Editing a nanobody against the ribonuclease VapC

Target, bacterial ribonuclease VapC: MIADTTFLIDLEREQRKGRAGPASLWAKKNAAERLKIAWVTAGEFLAGFSDERRREAEEVLETYTILEADEAVRWNWSRLQRWSVQKGSARGENDLWVAALARTQGEMVLSRDRPAFTGLPGVEWEDYSKP

Starting nanobody, numbered sequentially along the chain: QVQLVESGGGLVQPGGSLRLSCAASGFNLLVYIMAWFRQAPGKEREGVSWLSPFSSDTTYVDSVKDRFTISRHNANNTVYLQMNMLKPEDTAIYYCAALFFGDPDPNRQEDYYWGQGTQVTVSS

In silico complex, binder last:
């Protein structure tokens, strides 16, 4: 399963507040699964940390497998982008990288961003915010 | 299946060092307080050290402060206790433990998942 930036940010926020929420409860229930993330997701997460907190953020990322693009991922990205243009259904560039990885790997996306992933061809996703 | 497996215990002379390891399976370390407890013969199990799941914040009981260091290696889902300047009174069974951070009391032992323990003996 490939998590997007919404999962990582919600998990961090829930931890900072000391209150369990949808991301933490999902992680507790599904703790046997080592989650994967896109390189762009890692970058987006790190952007929220000051230089003084970099080690803390990198330690969080060590719990994930960070995926890189290859030829198949670039091709699937191009397919999803063409589809989004043809349908008039614009998606974020980084969301399409997450979706392209998921399509290439045969993995589901883990997200709460319904508009980002709903209806993308060959992309399945799970909303961790819903029971 | 959740599981905590301790290793690295043994016999050591006073002033010596040991490093305990805890292999965690079925746990996402980002949502669990990881802890070490110990139980000396004839005594109740007591907390030794706690590691916050998301930050690197650590807490130690006064008797081990500056001698013991809790840490984690998230890539291999492992927690460590580096024990330095060991004393005979550190002799105990050491337990790895995990508490969901959403649970309200880190001192409430009933809410933890427990390992089987590893023996540490400090004697001349």
């Amino acid at each position: 399963m490939i998590a997007d930036t919404t999962f990582l940010i919600d998990l961090e926020r829930e931890q900072r507040k000391g209150r369990a929420g949808p991301a933490s409860l999902w992680a507790k229930k599904n703790a046997a699964e080592r989650l994967k993330i896109a390189w762009v997701t890692a970058g987006e997460f790190l952007a929220g940390f000051s230089d003084e907190r970099r080690r803390e953020a990198e330690e969080v990322l060590e719990t994930y497998t960070i995926l890189e693009a290859d030829e198949a991922v670039r091709w699937n990205w191009s397919r999803l982008q063409r589809w989004s243009v043809q349908k008039g259904s614009a998606r974020g560039e980084n969301d399409l990288w997450v979706a392209a990885l998921a399509r290439t790997q045969g993995e589901m996306v883990l997200s709460r961003d319904r508009p980002a992933f709903t209806g993308l061809p060959g992309v399945e996703w799970e909303d961790y915010s819903k029971p | 299946q959740v599981q905590l497996v301790e290793s690295g215990g043994g016999l050591v002379q006073p002033g010596g060092s040991l490093r305990l390891s805890c292999a965690a399976s079925g746990f996402n370390l980002l949502v669990y307080i990881m802890a070490w407890f110990r139980q000396a013969p004839g005594k109740e199990r007591e907390g030794v050290s706690w590691l916050s799941p998301f930050s690197s914040d650590t807490t130690y009981v006064d008797s081990v402060k500056d001698r013991f260091t809790i840490s984690r290696h998230n890539a291999n889902n492992t927690v460590y206790l580096q024990m330095n300047m060991l004393k005979p009174e550190d002799t105990a069974i050491y337990y790895c433990a995990a508490l969901f951070f959403g649970d309200p009391d880190p001192n409430r032992q009933e809410d933890y998942y427990w390992g089987q323990g590893t023996q540490v003996t400090v004697s001349s």

Every structure and binding outcome here comes from prediction, and none has been measured.

1. With F101E in CDR3, the binder is predicted to bind far less readily. F101 lies across target E14, Q15, the G18–A20 loop and S24, whereas the variant cannot be placed reliably on the target. Glutamate probably fails because it removes a broad, flat surface and brings negative charge near target E14. The starting design remains the current lead.

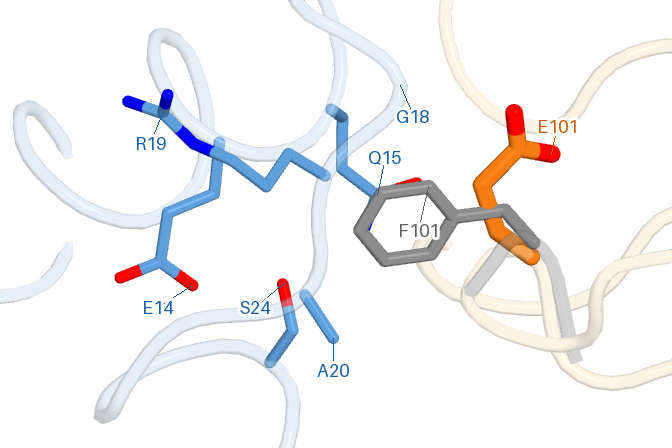
F101E beside target E14, Q15, G18–A20 and S24, with the old side chain gray, the new one orange and target residues blue. Here and below, any dashes link polar atoms that lie close in one sampled model; only those that persist from model to model count as bonds in the text.

2. If F27L in CDR1 is tested, it is expected to come out ahead of the current lead. Both side chains only graze target A31, so the contacts do not explain the gain. The smaller, more flexible leucine may suit the shape of CDR1 better. F27L is carried forward.

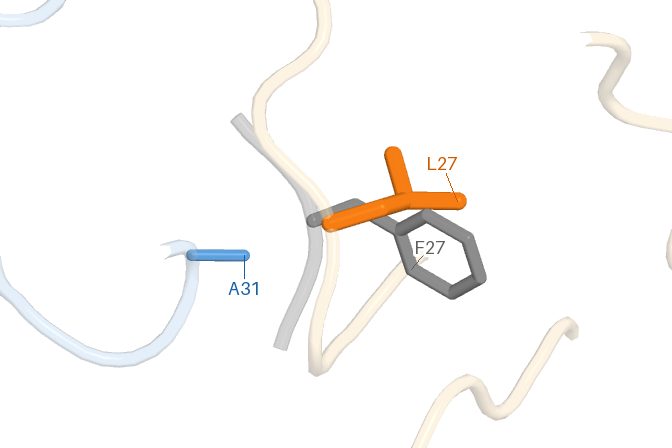
F27L near target A31.

3. Predicted effect on affinity of S56T in CDR2: essentially none. Serine and threonine both offer a hydroxyl, and both only brush target E59 in this comparison. The added methyl group appears to find no use, and S56 stays.

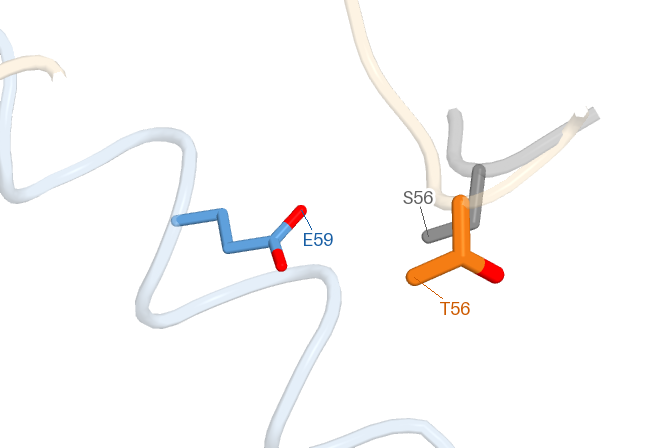
S56T near target E59.

4. Given L30Q and Y32D in CDR1 and F100E in CDR3, the binder is predicted to bind far less readily. In the current lead, L30 rests against target L11, V60, T63 and Y64, and its backbone hydrogen-bonds to Q15. Binder F100 covers target A20, L25 and K28, while Y32 skims K28. The variant has no dependable modelled position. Putting polar groups on largely nonpolar patches is a likely cause, but no edit can be singled out, and none is kept.

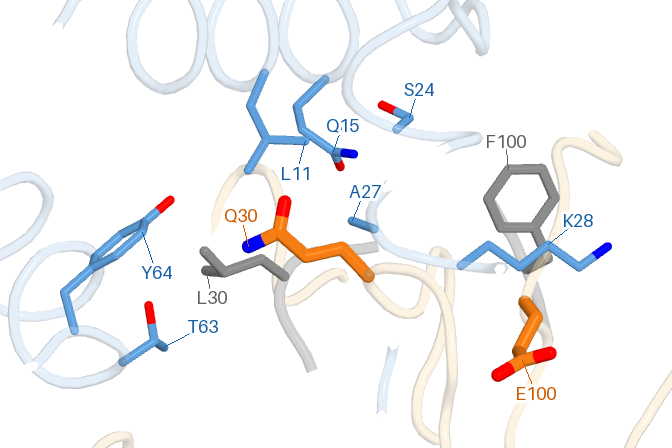
L30Q and F100E, with the variant overlaid on the earlier design's pose, among target L11, Q15, S24, A27, K28, T63 and Y64.

5. If L27F in CDR1 is tested with F101I and P104S in CDR3, the variant is expected to fall behind the current lead. I101 only brushes the target's E14–S24 patch that F101 covers, suggesting that a branched chain replaces the ring poorly. Position 104 has no consistent target contact either way. Position 27 still grazes target A31, but L27F undoes the edit of round 2 and may share the blame. All three are dropped.

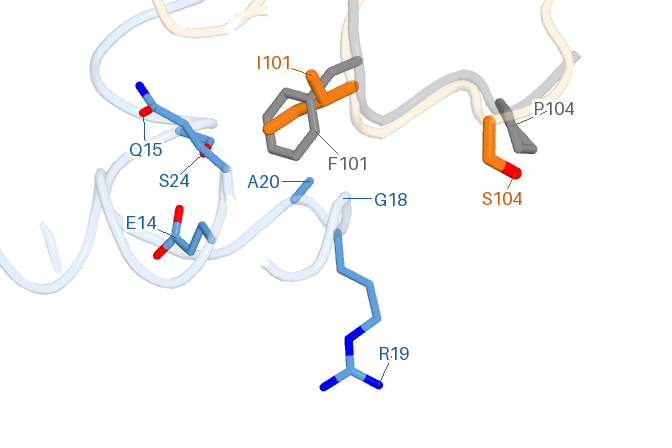
F101I and P104S, with target E14, Q15, G18–A20 and S24.

6. Predicted effect on affinity of L27F, L30I and V31I, all in CDR1: detrimental. F27 makes a backbone hydrogen bond with target A31. I30 keeps most of leucine's contacts but loses target Y64, and I31 shifts from target S24 and A27 to A27 and K28. Even similar hydrophobic residues differ in fit, although the return of F27 could itself account for the decline. The current lead stands.

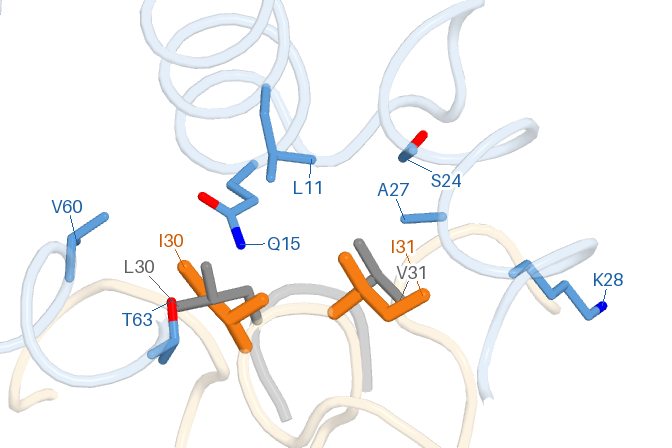
L30I and V31I among target L11, Q15, S24, A27, K28, V60 and T63.

7. With N28W in CDR1, the binder is predicted to bind more readily. Asparagine only skims target A27 and A31. Tryptophan settles against both, reaches F7, L35, T63 and Y64, and hydrogen-bonds to the backbone of E33. Filling this largely hydrophobic site apparently outweighs the contacts lost between binder L30 and target L11, and between binder N74 and target T63. N28W joins the current lead.

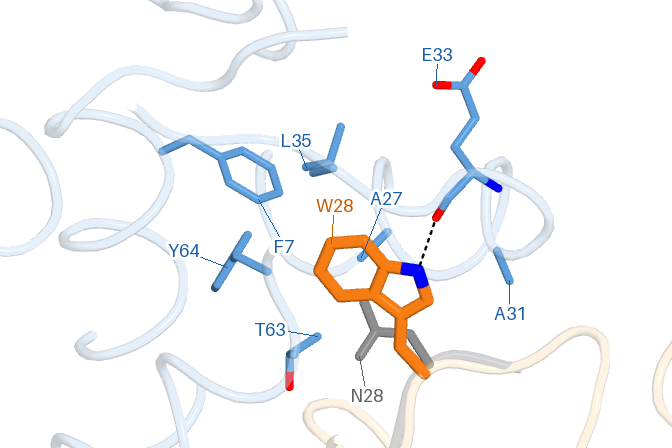
N28W among target F7, A27, A31, E33, L35, T63 and Y64.

8. If G26P in CDR1 is tested, it is expected to come out about level with the current lead. Glycine grazes target A31, while proline sits against the loop residues A31 and A32. Proline adds nonpolar surface and restricts the backbone, but the extra contact brings no clear benefit here. The edit is not adopted in this round.

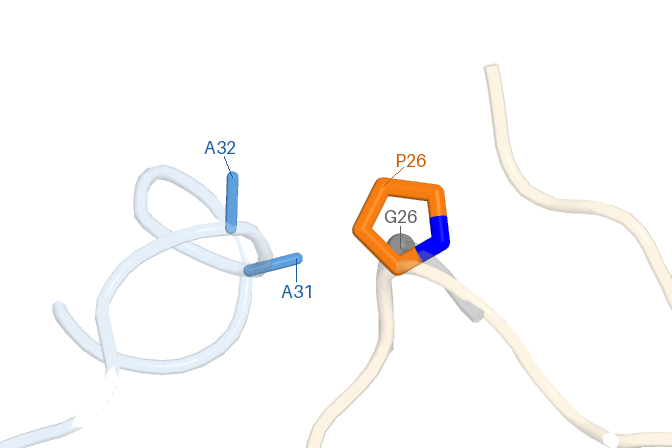
G26P beside target A31 and A32.

9. Predicted effect on affinity of F54N and S55N in CDR2 with G102F in CDR3: detrimental. F54 lies against target E12, Q15, F49, E56 and V60, whereas N54 offers only a hydrogen bond to the Q15 backbone. Position 55 stays in faint contact with target E56. F102 spreads over the target's E14–S24 patch, which glycine hardly reaches, while binder F101 loses target E14 and F100 loses A20. Binder W28 also loses its hydrogen bond to target E33. The new ring may compete with its neighbours as the CDR2 ring disappears, but these effects cannot be separated. Nothing is kept.

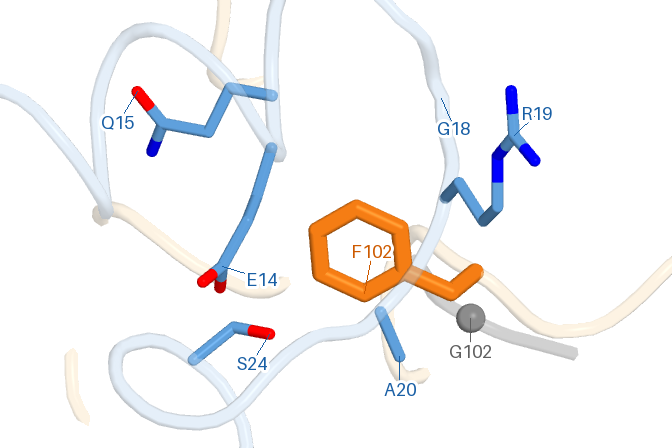
G102F beside target E14, Q15, G18–A20 and S24.

10. Given L30I in CDR1 and F100I and F101L in CDR3, the binder is predicted to bind far less readily. I30 retains target T63 but loses V60 and the hydrogen bond to Q15. I100 only brushes target K28, and L101 has no lasting contact. Binder W28 gains target W26, and V31 moves from target S24 and A27 to L11 and Q15. All three replacements are hydrophobic, so shape seems to matter as well, though their individual costs are unknown. The current lead is unchanged.

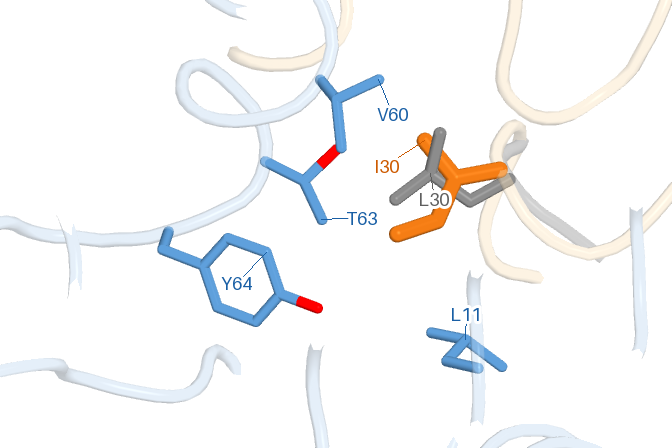
L30I near target L11, V60, T63 and Y64.

11. If F54Y in CDR2 is tested, it is expected to come out about level with the current lead. Tyrosine keeps target E12, Q15 and V60, gains L11, and gives up F49 and E56. The shared ring probably does the useful work, since the hydroxyl shows no hydrogen bond to the target. F54 stays.

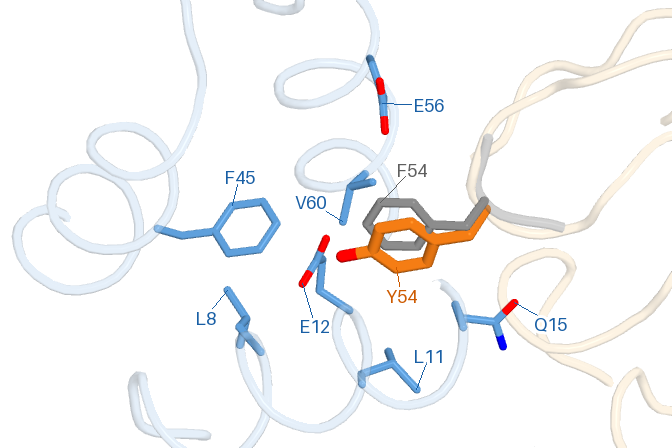
F54Y among target L8, L11, E12, Q15, F45, E56 and V60.

12. Predicted effect on affinity of G26P, W28I and Y32F, all in CDR1: beneficial. P26 meets target A32 and R34, and F32 leans on target K28, which tyrosine only skims. I28 keeps just A31 of tryptophan's broad site. However, binder L27 now contacts target A27 and makes a backbone hydrogen bond with A31, which binder S25 also touches. Binder L30 loses target V60, and framework A75 loses its hydrogen bond to target R34. CDR1 seems to reseat as a unit, with L27 occupying part of the site that W28 leaves. G26P alone makes no clear difference in round 8, and no single edit can take the credit. All three are carried forward.

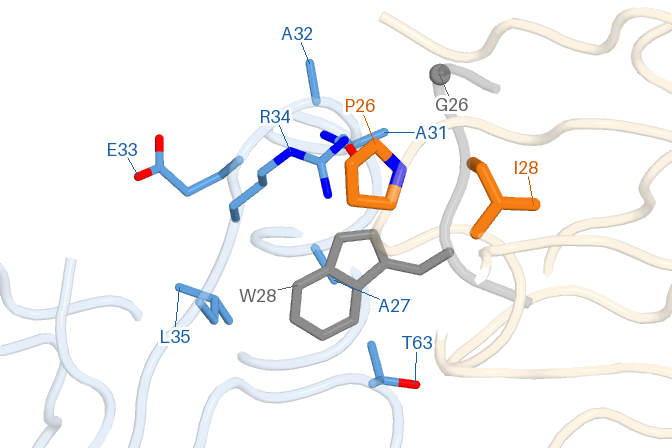
W28I and G26P beside target A27, A31–L35 and T63.

13. With L27F in CDR1, the binder is predicted to bind far less readily. L27 now nestles among target A27, A31, E33 and L35. Phenylalanine keeps A31, L35 and the backbone hydrogen bond, and reaches Y64, but loses A27 and E33. Binder I28 also comes away from target A31. The rigid ring probably seats the loop less well, in line with round 2. L27 stays.

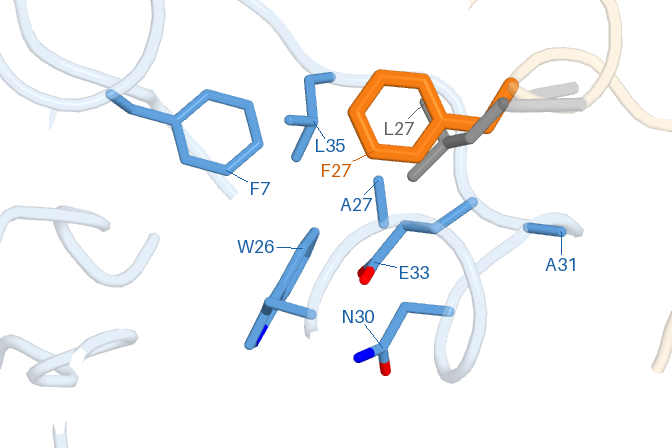
L27F among target F7, W26, A27, N30, A31, E33 and L35.

14. If F100D in CDR3 is tested, it is expected to fall far behind the current lead. Aspartate forms a salt bridge with target K28 but abandons A20, S24 and L25. Binder V31 gains target L11, while L27 loses target E33. A surface charge pair competes with water and apparently cannot repay the loss of the ring's packing. F100 stays.

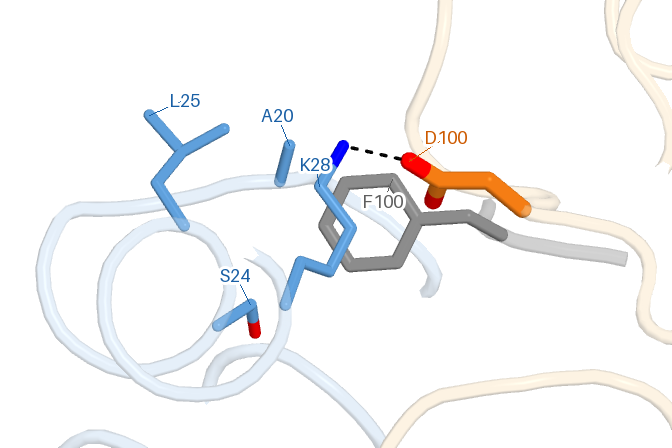
F100D beside target A20, S24, L25 and K28.

15. Predicted effect on affinity of F101W in CDR3: essentially none. Tryptophan covers the same target residues as phenylalanine and adds a hydrogen bond to S24. The site seems to accept a larger ring, but the new bond may simply replace one made with water. F101 stays.

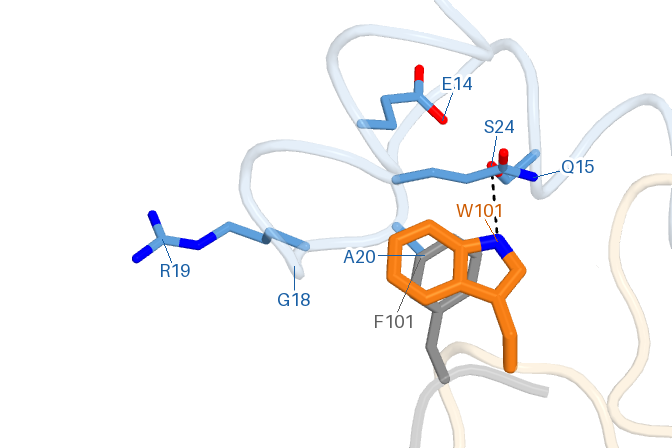
F101W beside target E14, Q15, G18–A20 and S24.

16. Given L30V in CDR1, P53Q in CDR2 and F101Y in CDR3, the binder is predicted to bind far less readily. V30 keeps target T63 and Y64 and adds L11. Q53 meets target V60, where proline only brushes Q15, and binder F54 gains target R16. Y101 keeps target R19, A20 and S24 but loses E14, Q15 and G18. Binder L27 loses target E33 and its hydrogen bond with A31, and S25 loses A31 too. The interface appears to shift broadly, so tyrosine alone cannot be blamed. The edits are discarded.

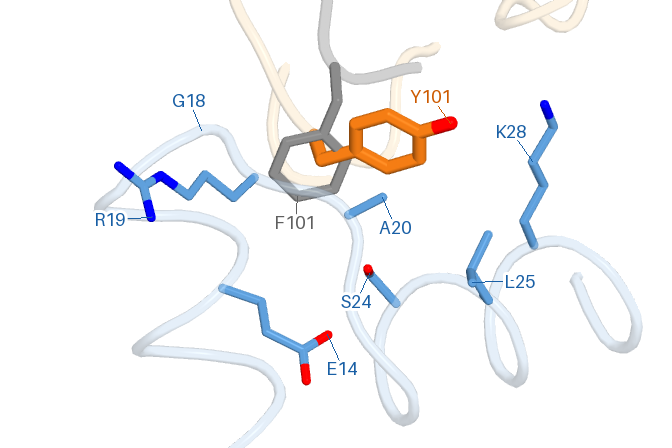
F101Y near target E14, G18–A20, S24, L25 and K28.

17. If L27V in CDR1 is tested with F100M and Y113V in CDR3, the variant is expected to fall far behind the current lead. No trustworthy placement emerges. The edits shorten the leucine seated by target A31, remove the ring over A20, S24, L25 and K28, and take away the tyrosine that lies against K28 and hydrogen-bonds to it. Any of these could contribute, and none is kept.

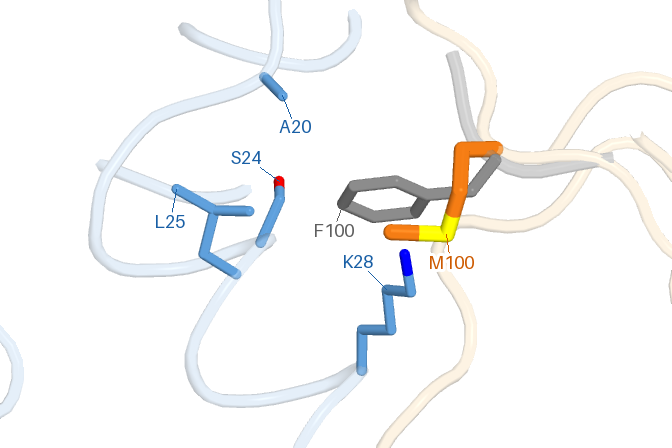
F100M, with the variant overlaid on the earlier design's pose, beside target A20, S24, L25 and K28.

The best design overall comes from round 12 and differs from the start by G26P, F27L, N28I and Y32F. Its interface is modelled with confidence, and it is predicted to bind far better than the starting nanobody.

Final sequence: QVQLVESGGGLVQPGGSLRLSCAASPLILLVFIMAWFRQAPGKEREGVSWLSPFSSDTTYVDSVKDRFTISRHNANNTVYLQMNMLKPEDTAIYYCAALFFGDPDPNRQEDYYWGQGTQVTVSS

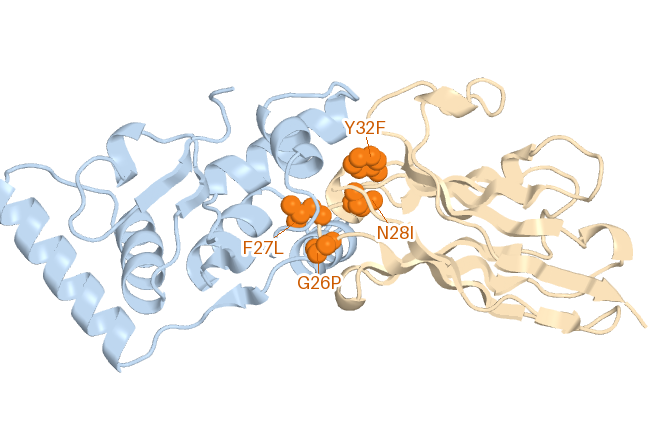
The whole final complex, with the target pale blue, the binder pale orange and side chains that differ from the start as orange spheres.

Against this target, the predictions favor a largely nonpolar CDR1 fitted to the target's A27–L35 stretch. Binder position 27 prefers leucine to phenylalanine. Position 28 benefits from tryptophan, or takes isoleucine when accompanied by P26 and F32. Binder L30 rests on target T63 and Y64, and V31 on S24 and A27. Both are worth keeping, though their replacements are tested only in combinations.

The predictions also favor aromatic rings in the other loops: phenylalanine at 100 over target A20, S24, L25 and K28, phenylalanine or tryptophan at 101 across the E14–S24 patch, and phenylalanine or tyrosine at 54 against E12, Q15 and V60. Hydrogen bonds from binder S56 and N74 to target E59, and from Y113 to target K28, complete the modelled interface.

The clearest things to avoid are acidic residues at binder positions 100 and 101 and phenylalanine at 27. Combinations that replace the rings at 54, 100 or 101 with nonaromatic side chains also fare poorly. In these predictions, an added hydrogen bond or salt bridge is no substitute for a well-fitted nonpolar surface.